Designing a minibinder for an Actinomycetes DNA-binding protein

The starting design was a helical minibinder of 87 residues, and the model could not place it on the target with any confidence. The target was a DNA-binding protein from Actinomycetes, or possibly one domain of it. All structures and binding outcomes here are computer predictions, not measurements.

Target sequence: MSTERASTPDTTRSRSRKSSPQPTLADIRKWPATVSVPKAASAIGCSKSHLHERIKRGDSPVKTIPLGTRHVVITADLVRLLSGAPSLGSEETQQAA

Starting design: SYEEVVEKVADEAMEILKKIGDPKEIVKKLREKESKASSEELRLAFKAAAIRLRVLFLIGVIPPEDIMKEKIKRYIKDYLEFVKENQ

The predicted pose of the binder on its target:
């Protein structure tokens, strides 16, 4: 029954809006422990060039690890940033608000 | 109601963005709306909007108005779906 797939002009059925460059939080939680800068930039919603510049000047919004001349982003920190947890420490009834 | 909540919150976030120039105050206003929200869905949507704007302000990339609203709406939807699947 392979003929049931109408592979012609309906490639739109591939959920292009879902497969847009911006991954969901659910997707990101499945990522490896570190990811490339371009991949992290897509999750944040900025260009890879922008994130590279932030890392170069020491102003990255997420933790990175240098690997030679490149950097990788720590996925757990990316998830923390994007999930908007006010950090695990800010819920403990502190005056910091 | 889901789509209505997303649109409503995105509109309110854009109104706040237009009126207030201080990023810290914009996020604070959204957190106030979150705390006063009449439903869980509305509260989570305001929380999502605050998260999205905080991240965009942190990276310093402020897109044009129509693109900004679409980014907020998309993120609210993703956040609501994420929370639903994990709670």
């Amino acid at each position: 029954m392979s003929t049931e797939r109408a592979s012609t002009p309906d490639t739109t059925r591939s959920r292009s809006r879902k497969s847009s460059p911006q991954p969901t939080l659910a997707d990101i939680r499945k990522w490896p422990a570190t990811v490339s800068v371009p991949k992290a930039a897509s999750a944040i919603g900025c260009s890879k060039s922008h994130l590279h510049e932030r890392i170069k000047r020491g102003d990255s919004p997420v933790k990175t690890i240098p690997l030679g001349t490149r950097h990788v982003v720590i996925t757990a920190d990316l998830v923390r940033l994007l999930s908007g947890a006010p950090s695990l420490g800010s819920e403990e009834t502190q005056q910091a608000a | 109601s889901y789509e209505e909540v997303v649109e409503k919150v995105a509109d309110e976030a854009m109104e706040i963005l237009k009126k207030i120039g201080d990023p810290k105050e914009i996020v604070k206003k959204l957190r106030e709306k979150e705390s006063k929200a009449s439903s869980e869905e509305l509260r989570l949507a305001f929380k999502a909007a605050a998260i999205r704007l905080r991240v965009l302000f942190l990276i310093g990339v402020i897109p044009p108005e129509d693109i900004m609203k679409e980014k907020i709406k998309r993120y609210i939807k993703d956040y609501l779906e994420f929370v639903k699947e994990n709670q």

Each round was compared with the parent sequence, the best design up to that point. Substitutions always refer to the binder.

In round 1, L58F/F82L was predicted to bind more loosely than the parent sequence. It added an aromatic ring to helix 3 and removed one from helix 4. Neither design had a reliable pose, so contacts could not explain the result, and the pair was dropped.

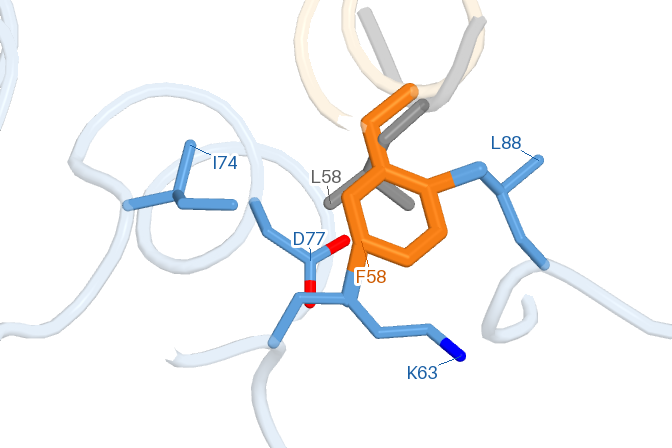
L58F near target K63, I74, D77 and L88, with the old binder laid onto the new pose, the old side chain gray, the new one orange and target residues blue. Dashes in these pictures mark polar contacts in a single prediction; only those that persist from model to model count as bonds in the text.

Round 2 tried V55R/F82E, classed as affinity-reducing by the prediction. Hydrophobic residues in helices 3 and 4 became charged, and charges are costly to bury, but there was still no dependable pose against which to check that idea. The starting design stayed.

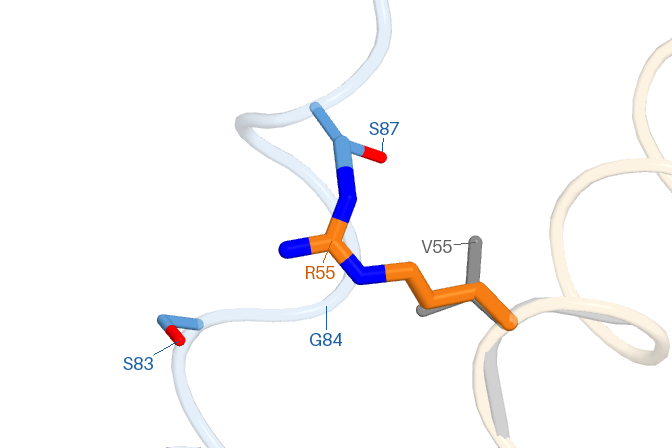
V55R near target S83, G84 and S87, with the old binder laid onto the new pose.

In round 3, V55I/I59F was modelled as about as effective a binder as the parent sequence. Enlarging these hydrophobic side chains in helix 3 left the placement unresolved, and neither was kept.

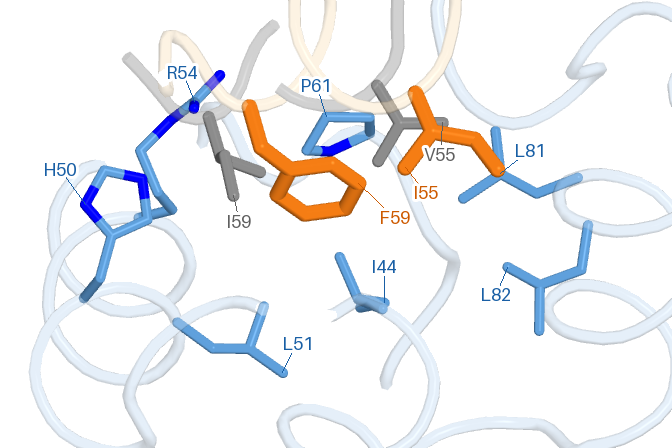
V55I/I59F with target I44, H50, R54, L81 and L82.

R74D/Y75F/D78T, in round 4, gave looser predicted binding. Along helix 4 it reversed one charge, removed a hydroxyl and neutralized another charge. The pose remained uncertain, and the set was discarded.

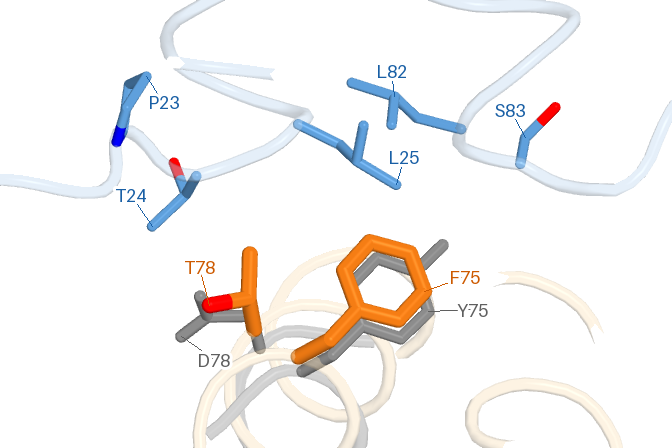
Y75F and D78T with target P23, T24, L25, L82 and S83.

Round 5 tested I62M/Y75W, which was computed to be strongly affinity-enhancing and became the parent sequence. The binder now settled into a defined position, with helix 3 against target I44, C46, L81 and L82, and helix 4 against target T24 and S83. The substituted residues contributed little direct contact: M62, in the loop between those helices, had no consistent partner, and W75 in helix 4 only grazed target Q22. They may have helped the helices sit together suitably, but their effects could not be separated.

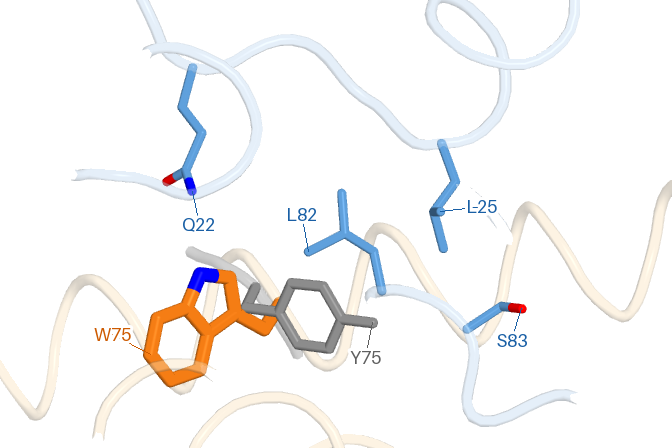
Y75W with target Q22, L25, L82 and S83.

In round 6, V55M/D78T/Y79F was predicted to be a much weaker binder and was rejected. In the parent sequence, binder V55 lay against target L81 and L82, D78 against target T24, and Y79 against target S83. The variant lost its defined pose. A longer side chain at 55, the missing carboxylate at 78 or the missing hydroxyl at 79 could each have contributed.

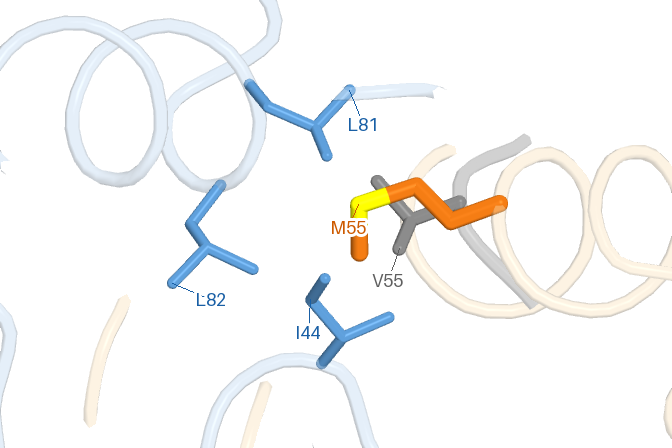
V55M with target I44, L81 and L82.

I59V/E85A, in round 7, produced tighter predicted binding and was carried forward. Binder I59 in helix 3 had rested on target I44, C46 and P61, with backbone hydrogen bonds to target H50 and R54. V59 rested on I44, C46 and H50 and kept the backbone bond to H50. Valine is branched like isoleucine but one carbon smaller, and may have fitted this largely nonpolar site better. Position 85 had no stable target contact before or after, though alanine could have steadied helix 4, so the credit remained shared.

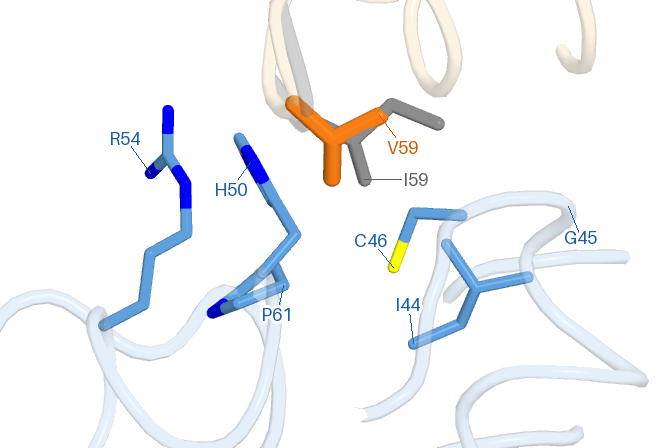
I59V with target I44, C46, H50, R54 and P61.

Round 8 introduced R74Y/D78M, which the model classed as strongly affinity-reducing. Binder R74 had only brushed target P21 and Q22, whereas D78 sat against target T24 and L25 and hydrogen-bonded to the L25 backbone. A carboxylate suits the exposed backbone NH groups at the start of a helix, and methionine is a poor replacement. That may be why the pose became unreliable, although D78M was not tested alone. The pair was dropped.

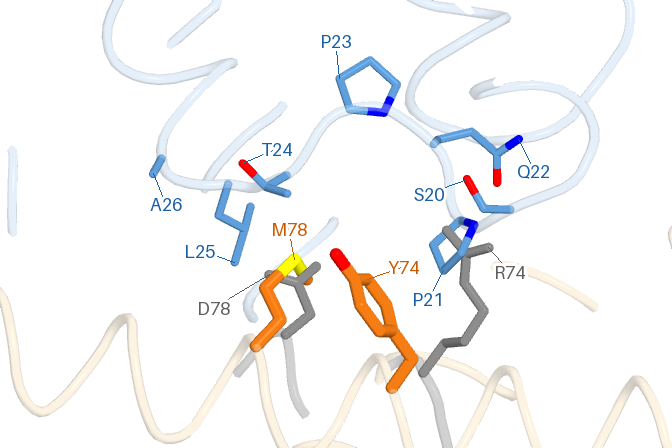
R74Y/D78M with target P21, Q22, T24 and L25.

In round 9, L56F/Y79F was expected to be a far weaker binder than the parent sequence and was not kept. Binder L56 in helix 3 had made light contact with target I44, which F56 did not maintain. F79 still lay against target S83, as the tyrosine had. These small differences did not explain so large a decline, although Y79F had also been part of round 6.

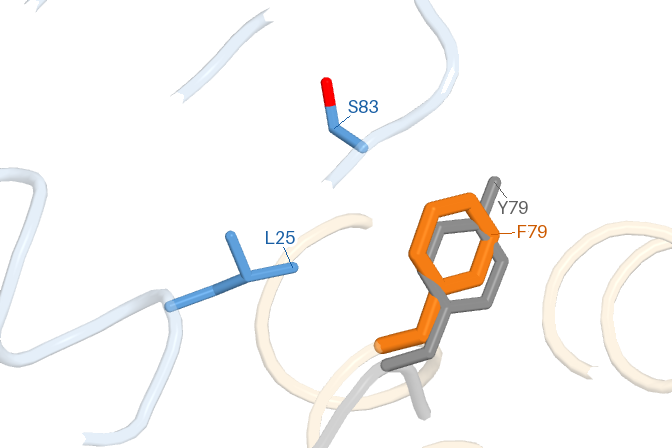
Y79F with target L25 and S83.

R52D/V59A, in round 10, led to much looser modelled binding and was discarded. Binder R52 in helix 3 had leaned on target L82, and V59 on target I44, C46 and H50. The variant could no longer be placed reliably. Aspartate lacks the long aliphatic stem of arginine, and alanine fills less space than valine, so packing may have suffered at both sites.

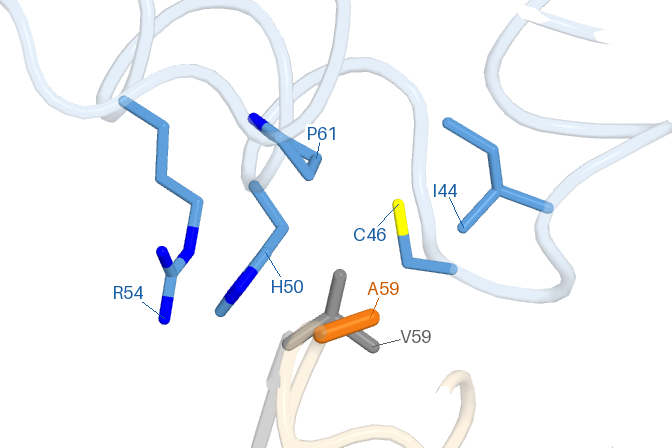
V59A with target I44, C46, H50, R54 and P61, the variant laid onto the earlier pose.

Round 11 tested I51K/V55H, predicted to be sharply affinity-reducing. Binder I51 had covered target L82, S83 and G84, while V55, one turn along helix 3, covered target L81 and L82. The defined pose disappeared, plausibly because charged and polar groups now faced a leucine patch with little to offer them. The parent sequence stayed.

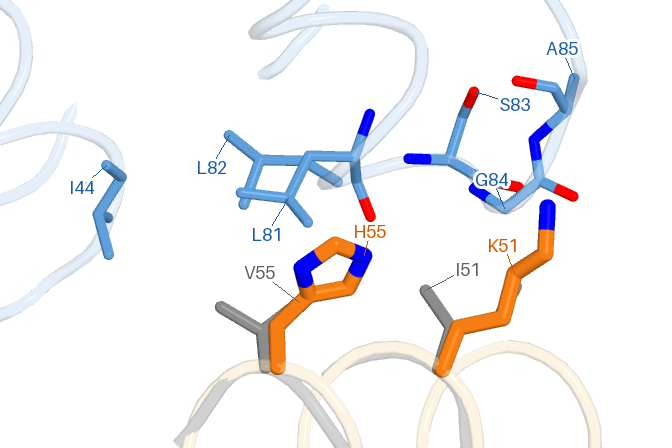
I51K/V55H with target I44, L81, L82, S83 and G84, the variant laid onto the earlier pose.

In round 12, K47R/E65L/D66S was computed to be a stronger binder and became the parent sequence. Binder R47 in helix 3 just reached target G84, where lysine had made no lasting contact. Positions 65 and 66, early in helix 4, had no regular target partner in either design. The set removed negative charge, but the contacts did not account for the gain.

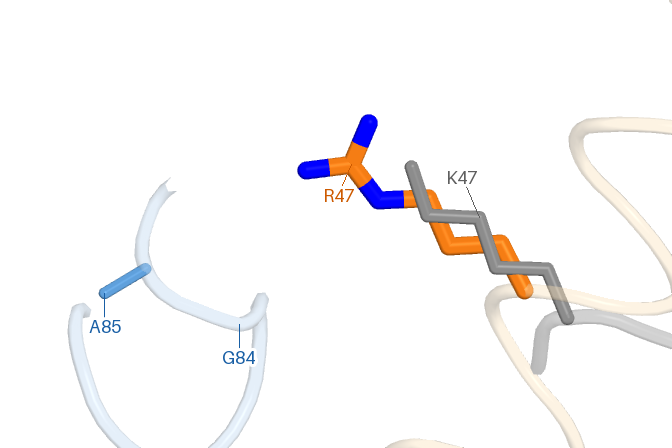
K47R with target G84 and A85.

I51K/V59P, in round 13, gave far looser predicted binding and was rejected. Lysine again replaced the isoleucine over target L82, S83 and G84. Binder V59 had nestled against target I44, C46 and P61, and proline could have distorted the end of helix 3, whose backbone bonded to target H50. Either might explain why the variant had no settled placement.

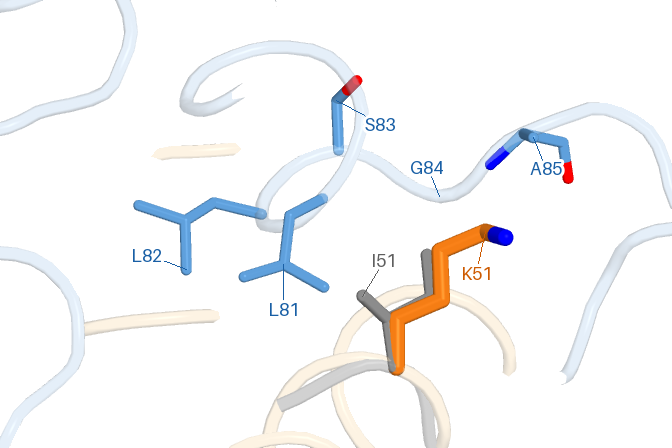
I51K with target L81, L82, S83 and G84, the variant laid onto the earlier pose.

Round 14 tried V55A/L58R/Y79F, classed by the model as strongly affinity-reducing and not adopted. Binder A55 kept contact with target L81 but lost target L82, suggesting that alanine was too small for the patch. R58 preserved the backbone hydrogen bond from position 58 to target R54 and added contact with target P61, but it also put a positive charge near that arginine. F79 stayed on target S83, and binder V61 gained contact with target H50. The added contacts evidently did not compensate.

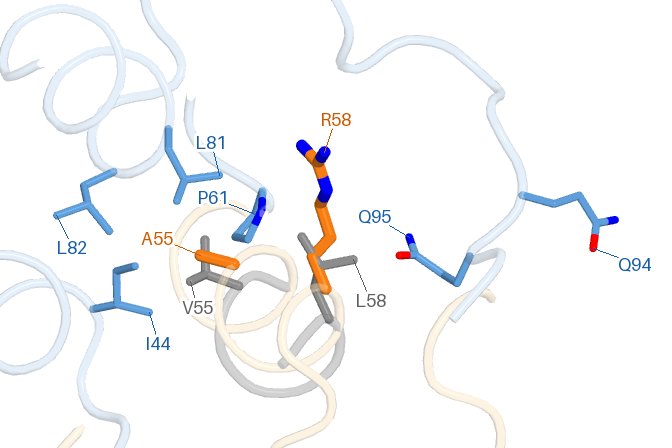
V55A/L58R with target I44, P61, L81 and L82.

In round 15, R74F/F82M was predicted to be a weaker binder than the parent sequence and was dropped. Binder F82 had spanned target L25, R29, V79 and S83, while M82 reached only L25 and S83, so the broad ring probably covered this surface better. Position 74 shifted from target P21 to Q22 and T24. Elsewhere, binder R52 gained a hydrogen bond to the target A43 backbone, and binder I51 lost contact with target L82.

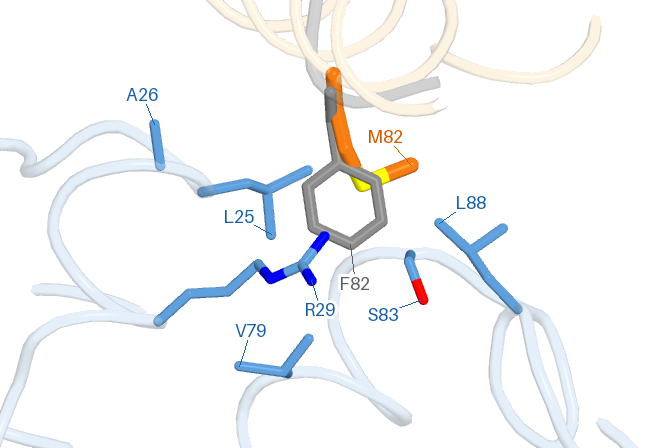
F82M with target L25, R29, V79 and S83.

L56M/V59N, in round 16, produced much looser computed binding and was discarded. Binder L56 had rested on target G45, a contact that methionine did not hold. N59 stayed against target I44 and C46, traded P61 for H50, kept the backbone bond to H50 and added a hydrogen bond to target R54. That bond may not have repaid the cost of placing a polar amide against nonpolar residues, though L56M may also have mattered.

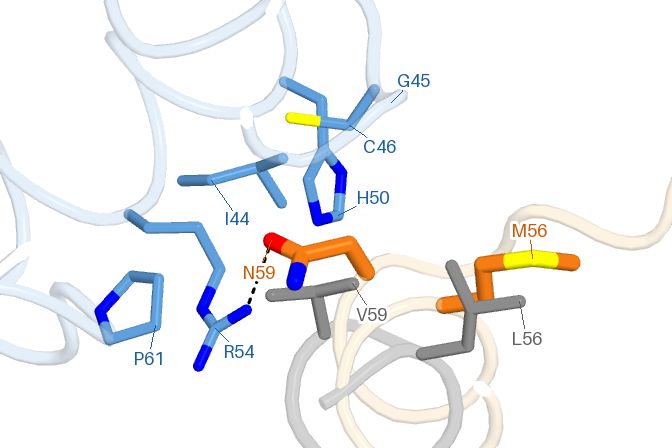
L56M/V59N with target I44, G45, C46, H50 and R54.

Round 17 tested R52K/V55E/V61L, predicted to be strongly affinity-reducing and not kept. Binder R52 had both leaned on target L82 and hydrogen-bonded to its backbone, V55 had covered target L81 and L82, and V61 in the loop had touched target C46. The variant lacked a dependable pose. Glutamate against the leucines was a likely cause, but losing the guanidinium group or enlarging residue 61 could have added to it.

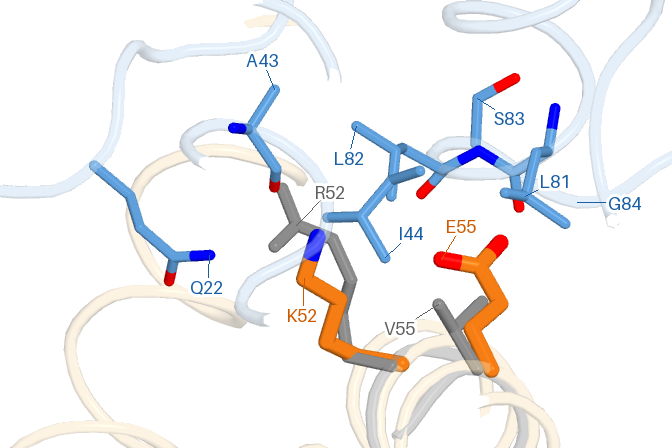
R52K/V55E with target A43, I44, L81 and L82, the variant laid onto the earlier pose.

The best design was the one from round 12, carrying K47R/I59V/I62M/E65L/D66S/Y75W/E85A. It was predicted to bind far better than the starting design, with a confidently modelled interface.

Final design: SYEEVVEKVADEAMEILKKIGDPKEIVKKLREKESKASSEELRLAFRAAAIRLRVLFLVGVMPPLSIMKEKIKRWIKDYLEFVKANQ

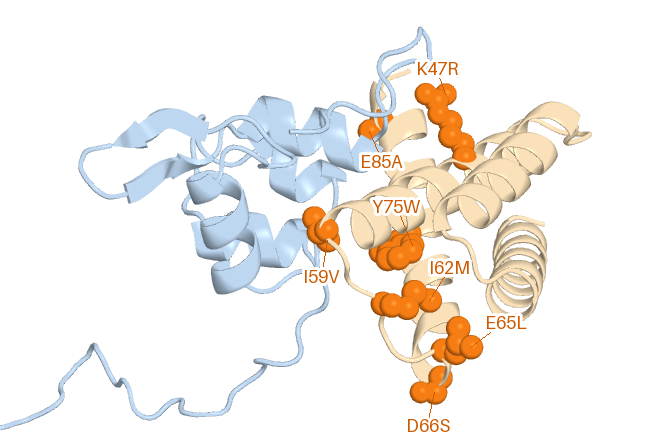
The final complex, with the target pale blue, the binder pale orange and the side chains that differ from the start as orange spheres.

The predictions favor a binder whose helix 3 presents nonpolar side chains to the target: I51 over L82 to G84, V55 over L81 and L82, L56 on G45, and V59 against I44, C46 and P61. Binder V61 extends this surface at target C46. Around it, binder R52 bonds to the target L82 backbone, and the binder backbone at 58 and 59 bonds to target R54 and H50. On helix 4, the favored arrangement has a carboxylate at 78 for the target L25 backbone, tyrosine at 79 against target S83, and an aromatic ring at 82 across target L25, R29, V79 and S83. Binder R74 rests on target P21, while W75 and N86 hydrogen-bond to target Q22 and R29.

The predictions argue against charged or polar side chains at binder positions 51, 55 and 59, against shrinking 55 or 59 to alanine, and against proline at 59. Every variant that replaced R52, L56, L58, R74, D78, Y79 or F82 also fared worse. Because substitutions always came in groups, these preferences are inferences rather than isolated effects.